User: A lone tyrosine sits in a loop of this mostly helical site on the replicative DNA helicase of Bacteroides. What does a nanobody need to fit such a surface?

The target sequence: MSEIINPQDAELEEIILGSCLIESKAITLIADILRPEAFYNEKNLEIYATLQSMYRNGQKIDIITVKEELARRGKLEFIGGPYTLAHISGV

The starting nanobody: EVQLVESGGGLVQAGGSLRLFCAASGFTLSGSLNAWLRQAPGKRREWVALIGSDGDSVYADSVKDRFTISRDNAKNTVSLQMNSLKPEDTAIYFCARRTNSAPPLWGQGTQVTVSS

Modelled complex:
């Protein structure tokens, strides 16, 4: 049985990811500090790993491009579909 | 022993200014991702500002050009200068810290109330 995650900790993960989806500059600050393993929720880890990879490859980051990249990796359904990205970003 | 403590909240008239402080104890803030977040009554907690290890910062659109996040590594504090306050800025403000290895850390929050 996995360790119970404090709800505030899960919320902070979503807020960090949402900032990256809305403000493309945010990933530049966050990628220097956090690796995917810092995310406790496995869906959030996958979203962040995708963001970090897109950033390192010089890809444009927004809700649409991240959705497409997750789909290309076969992970979009795993993270809960496009709704998850809209929820995290607050749209 | 390890904690963040917010201060500087209070009641202020619309158009006014406040400066919030977040003091860290038991660890150093340098090299971490630091955030100010807020939660208005009946709403989800939302990000306000982030500051990275190099001092670069980003802001939510709702506060851009009005709020400034900064970190004083010598005093081991993060602050949020809030100018041109609006009633919509009324919320509990929290500071938070993330590193790659340590658990996320939150302060207890400080209330900011902006009256019209």
């Amino acid at each position: 049985m996995s360790e119970i995650i404090n709800p505030q900790d899960a919320e902070l993960e979503e807020i960090i990811l949402g900032s990256c989806l809305i403000e493309s500059k945010a990933i530049t600050l966050i990628a220097d500090i956090l690796r995917p393993e810092a995310f406790y929720n496995e869906k959030n880890l996958e979203i962040y790993a995708t963001l970090q990879s897109m950033y390192r490859n010089g890809q444009k980051i927004d809700i649409i491009t991240v959705k497409e990249e997750l789909a290309r990796r076969g992970k979009l359904e795993f993270i809960g579909g496009p709704y998850t990205l809209a929820h995290i970003s607050g749209v | 022993e390890v904690q963040l403590v917010e201060s500087g909240g209070g009641l202020v008239q619309a158009g006014g200014s406040l400066r919030l402080f977040c003091a860290a104890s038991g660890f150093t803030l340098s090299g971490s991702l630091n955030a100010w977040l807020r939660q208005a009554p009946g709403k989800r907690r939302e990000w306000v500002a982030l500051i990275g290890s190099d001092g670069d910062s980003v802001y939510a659109d709702s506060v851009k050009d009005r709020f400034t996040i900064s970190r004083d590594n010598a005093k081991n504090t993060v602050s949020l200068q809030m100018n041109s306050l609006k009633p919509e800025d009324t919320a509990i403000y929290f500071c938070a810290r993330r590193t790659n290895s340590a658990p996320p850390l939150w302060g207890q929050g400080t209330q900011v109330t902006v009256s019209s």

Advisor: The site offers a patch of leucines and isoleucines, along with charged residues and exposed loop backbone. All structures and binding changes here are computed predictions, not measurements. Each candidate is compared with the template, the best design so far. Numbering runs sequentially along each chain, without an antibody scheme.

User: In the model, does S57T in CDR2 tighten or loosen the complex?

Advisor: Neither; the modelled complex is about as tight as before. Threonine, like serine, only grazes target K25 and L29. Binder V58 loses its contact with L29 at no evident cost, and the template stays.

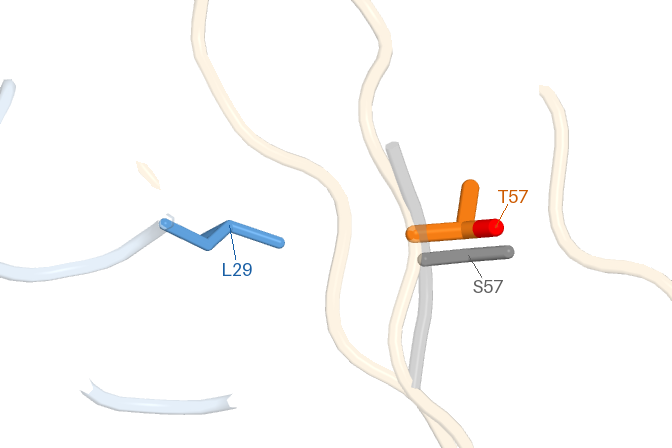
S57T beside target L29, with the old side chain gray, the new one orange and the target blue. Throughout, dashed lines are the polar contacts of just the one model drawn; some don't hold up in repeat predictions, and the text doesn't count them.

User: Is G52L, also in CDR2, expected to enhance or reduce affinity?

Advisor: It is expected to reduce it sharply. The glycine lies just within reach of target L29 and I33, and with leucine the model finds no reliable placement for the binder. There may be too little room for a side chain.

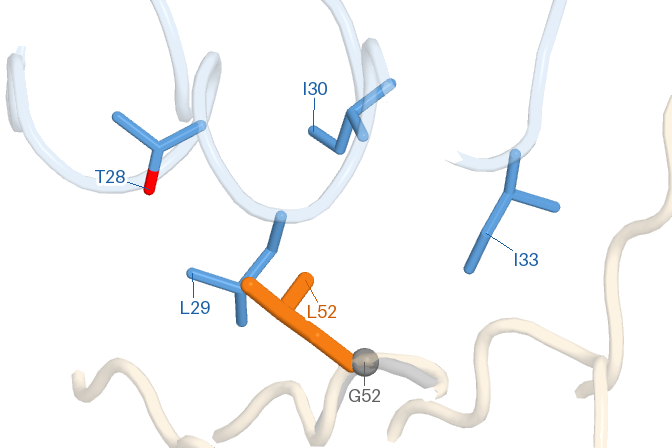
G52L laid onto the template's pose, near target L29, I30 and I33.

User: Does L33K in CDR1 improve binding, or is it a liability?

Advisor: It's a severe predicted liability. Binder L33 rests against target I16, I30 and I33, whereas the lysine candidate has no dependable pose. Burying a charge among three isoleucines is the likely problem.

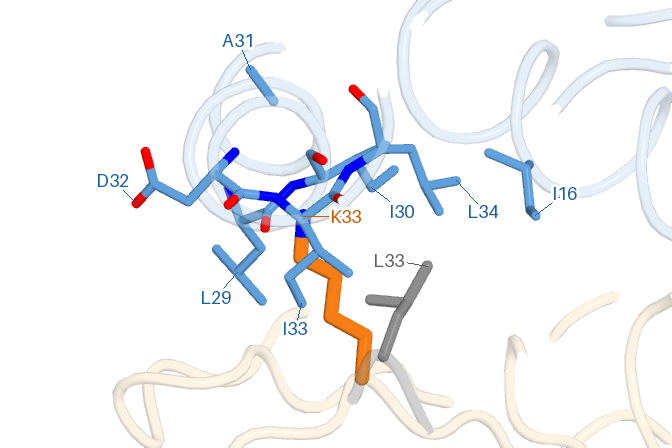
L33K laid onto the template's pose, near target I16, I30 and I33.

User: What consequence do R98G and P104I, both in CDR3, have for binding?

Advisor: Predicted binding becomes weaker. Binder R98 lies against target L12, I16, L34 and A38 and hydrogen-bonds to the A38 backbone; glycine gives up nearly all of that. Position 104 trades target D9 and Y40 for L12. Emptying the hydrophobic pocket around 98 plausibly hurts, but the two effects cannot be separated.

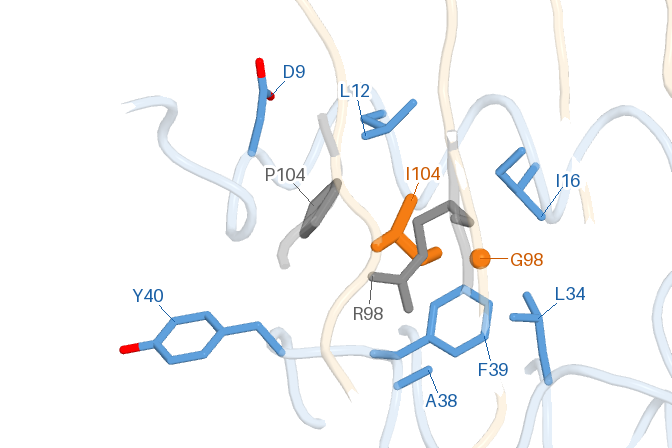
R98G and P104I with target D9, L12, I16, L34, A38 and Y40.

User: Does the N100K candidate show enhanced affinity over the template?

Advisor: No, its predicted affinity is greatly diminished. In CDR3, N100 leans on target R35 and hydrogen-bonds to its backbone. Lysine loses that bond and keeps only glancing contacts, perhaps partly because the arginine repels it.

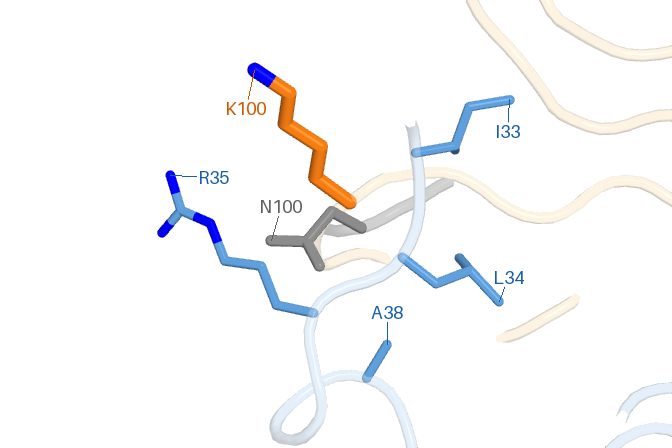
N100K with target I33, L34, R35 and A38.

User: Do I51V and N100I together tighten or loosen the modelled complex?

Advisor: They loosen it. Position 51 in CDR2 only skims target L29 either way. Isoleucine at 100 has no polar side chain to bond with the target R35 backbone, which makes it the likelier culprit, though it is not isolated here.

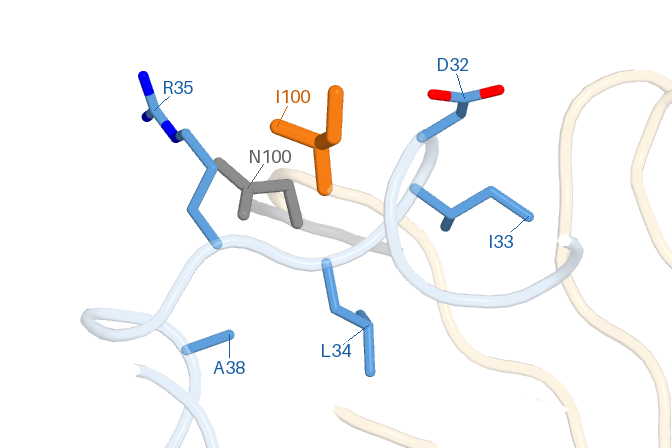
N100I with target I33, L34, R35 and A38.

User: Is L33A with N100E expected to be affinity-enhancing or affinity-reducing?

Advisor: Expected to be strongly reducing. Binder E100 gains a salt bridge to target R35 and a backbone hydrogen bond with target I33, and salt bridges appear elsewhere. Alanine, however, surrenders the leucine's close fit against the three isoleucines. The polar gains apparently cannot repay that loss.

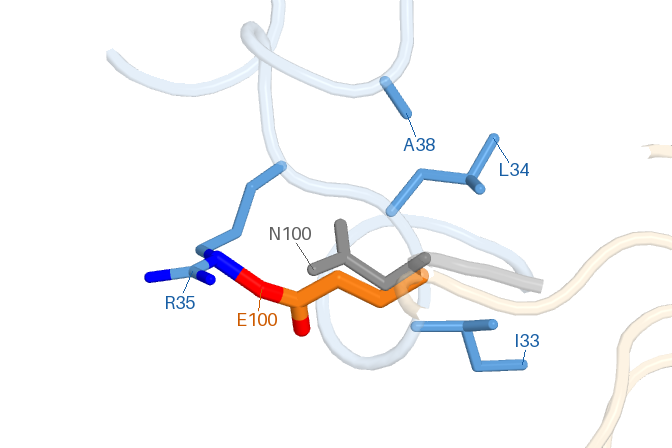
N100E with target I33, L34, R35 and A38.

User: Does pairing L50V with S57N in CDR2 improve binding, or is it a liability?

Advisor: It's a predicted liability. Binder L50 lightly touches target S19, A26, L29 and I30, while the shorter valine reaches only L29. N57 adds a backbone hydrogen bond to target K25, so the lost reach at 50 may be the greater influence.

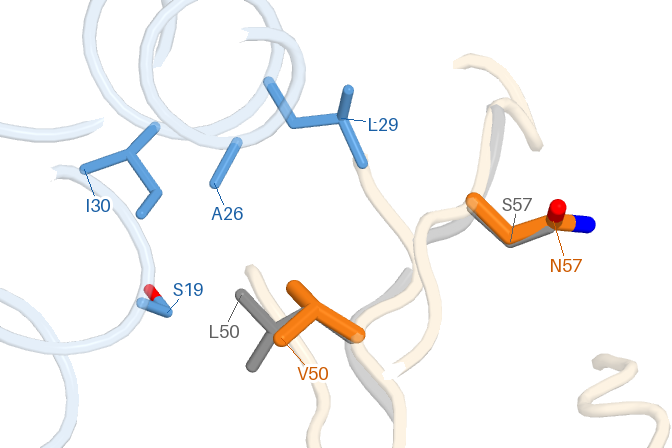
L50V and S57N with target S19, A26, L29 and I30.

User: What does P103L in CDR3 do to binding?

Advisor: Predicted binding is essentially unchanged. Both residues merely brush target Y40, the loop tyrosine. Neighbouring binder A102 gains packing and a backbone hydrogen bond with Y40, without clear benefit. The starting design remains the template.

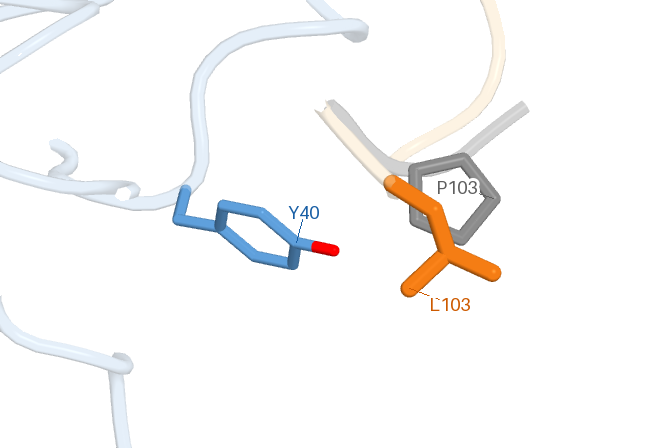
P103L beside target Y40.

User: Does the candidate with G52W and R98M show enhanced affinity?

Advisor: No, its computed affinity is much diminished. W52 presses on target I30, and binder L33 loses its own contact there. M98 lies against target L12, L34, A38 and F39, without arginine's hydrogen bond. Given G52L, crowding by tryptophan is a reasonable suspect, and the methionine's own effect is hidden.

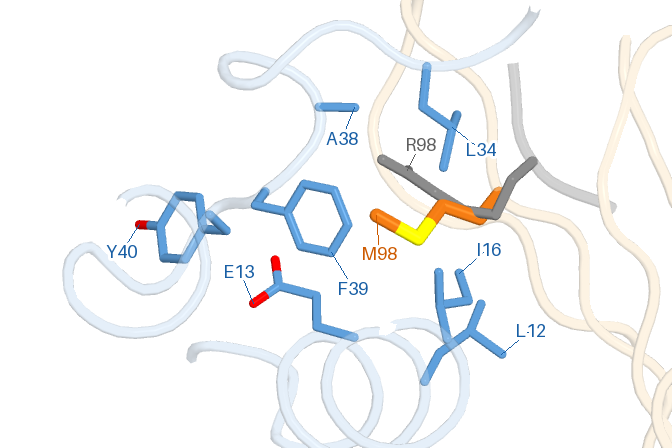
R98M with target L12, I16, L34, A38 and F39.

User: In the model, do S57Y and T99S tighten or loosen the complex?

Advisor: They tighten the modelled complex, and both enter the template. Binder Y57 turns a faint contact with target K25 into a backbone hydrogen bond. In CDR3, S99 still grazes target L34 and A38 but no longer I33. N57 makes the same bond in a losing candidate, so the contacts don't fully explain the gain, and neither substitution earns sole credit.

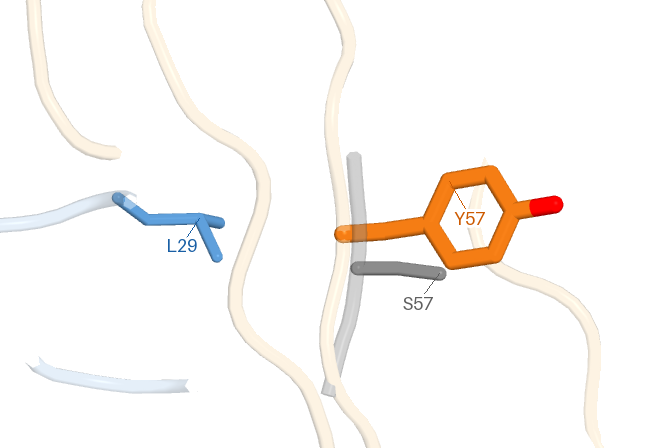
S57Y beside target L29.

User: On that template, are G52N and P103L expected to enhance or reduce affinity?

Advisor: They are expected to reduce it. N52 settles against target L29 and I33 and bonds to the L29 backbone, and L103 meets target Y40, but binder S53 loses its contact with target I33. Since P103L alone is neutral on the earlier template, replacing the glycine probably costs more than the new contacts return.

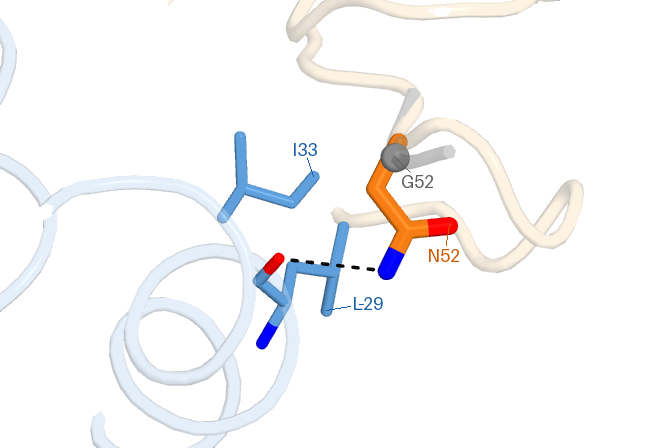
G52N with target L29 and I33.

User: Is L33V an improvement or a liability?

Advisor: It's a large liability for predicted binding. Valine keeps target I30 and I33 but no longer reaches I16. Being hydrophobic seems insufficient here without the length to span the patch.

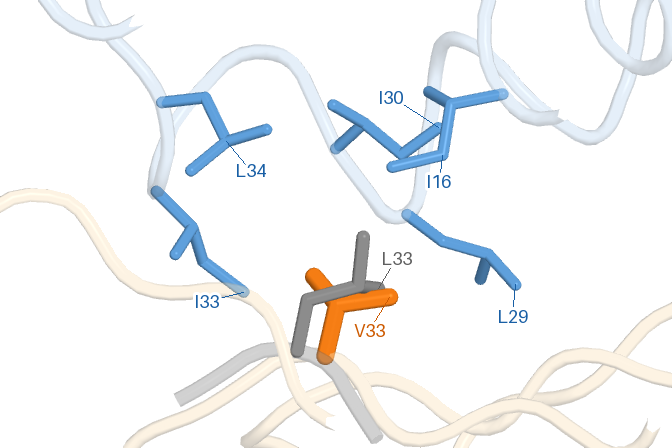
L33V with target I16, I30 and I33.

User: What consequence does L33F have?

Advisor: Practically none; modelled binding is about the same, so the template keeps leucine. Phenylalanine holds target I16 and I30 while exchanging target I33 for L29. That fits the idea that this position needs a nonpolar side chain reaching I16.

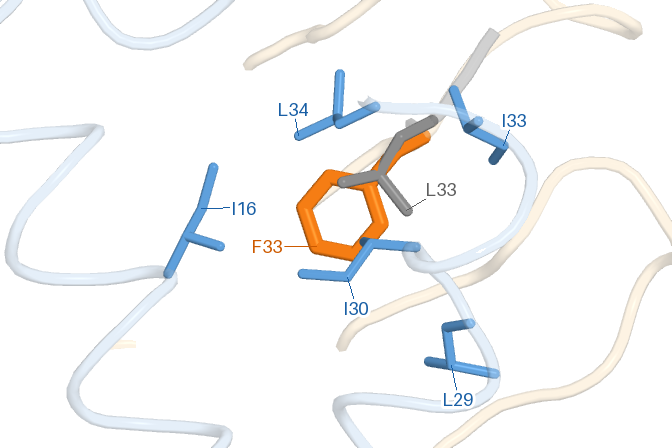
L33F with target I16, L29, I30 and I33.

User: Does combining Y59L and P103Y enhance affinity over the template?

Advisor: No, predicted affinity is comparable, and neither is kept. Position 59 in CDR2 loses a marginal contact with target E23, while Y103 skims target D9 as well as Y40. Both positions look peripheral.

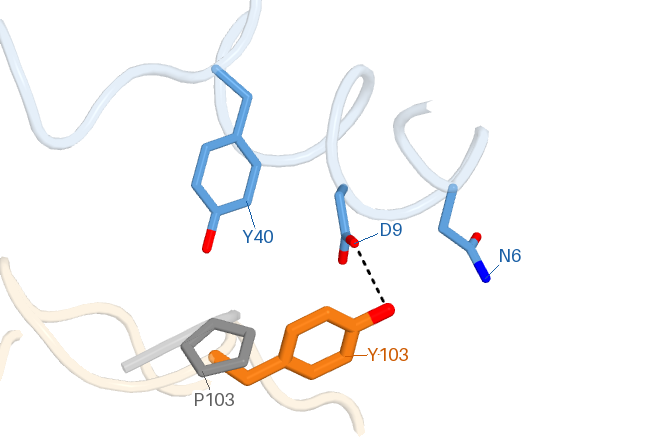
P103Y with target N6, D9 and Y40.

User: Do G52F and P104I tighten or loosen the modelled complex?

Advisor: They loosen it greatly. In the template, G52 sits near target L29 and I33, and P104 rests on target D9 and Y40. The candidate cannot be placed reliably, so its contacts are unknown. Bulk at 52 is again suspect, though P104I may contribute.

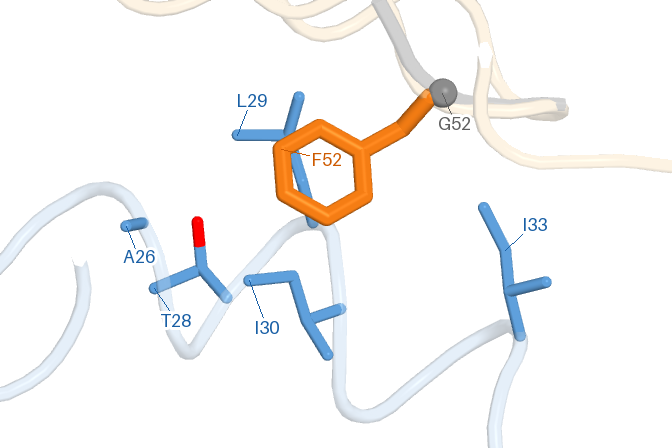
G52F laid onto the template's pose, near target A26, L29, I30 and I33.

User: Is R98M alone expected to be affinity-enhancing or affinity-reducing?

Advisor: Expected to be enhancing, and it joins the template. Methionine gives up the hydrogen bond to target A38 but keeps the packing against L12, I16, L34 and A38, adding E13 and F39. Binder L37 and P104 also gain contact with target L12. A flexible, uncharged chain probably suits this largely hydrophobic pocket better than arginine. This also points to G52W as the trouble in the earlier pairing.

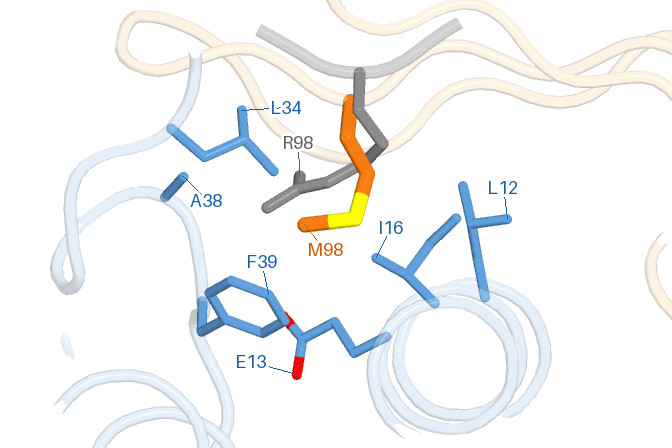
R98M with target L12, E13, I16, L34, A38 and F39.

User: Which design is best overall?

Advisor: The one carrying S57Y, R98M and T99S. It has a confidently modelled interface and is predicted to bind far better than the start.

Its sequence: EVQLVESGGGLVQAGGSLRLFCAASGFTLSGSLNAWLRQAPGKRREWVALIGSDGDYVYADSVKDRFTISRDNAKNTVSLQMNSLKPEDTAIYFCARMSNSAPPLWGQGTQVTVSS

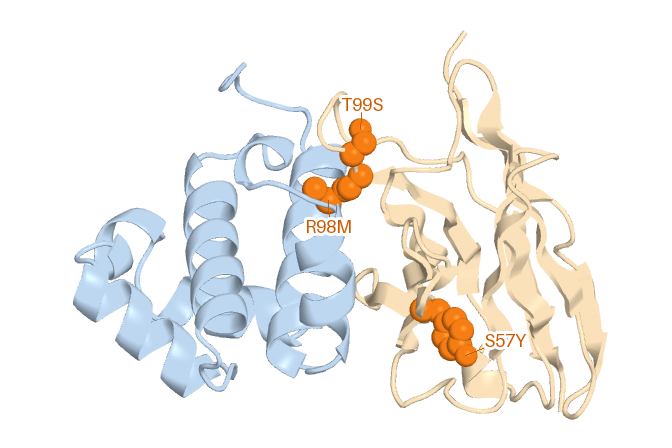
The final complex, with the target pale blue, the binder pale orange and the side chains changed by S57Y, R98M and T99S as orange spheres.

User: So what does this target want from a binder?

Advisor: The predictions favor two substantial nonpolar side chains converging on target I16: leucine or phenylalanine at binder position 33, and methionine at 98. Around them they favor glycine at 52, asparagine at 100 to bond with the target R35 backbone, and Y57 with S99 as a pair. Keeping L50 and P104 looks prudent, though that evidence comes from paired substitutions. Binder framework residues L37, R45, W47 and W106 cover the target helix bearing E11, L12 and I15, but no candidate varies them.

Binder positions 59 and 103 appear tolerant. The predictions disfavor added bulk at 52, a short or charged residue at 33, lysine at 100, and probably an empty pocket at 98. New hydrogen bonds or salt bridges are not expected to make up for lost hydrophobic fit at the heart of this site.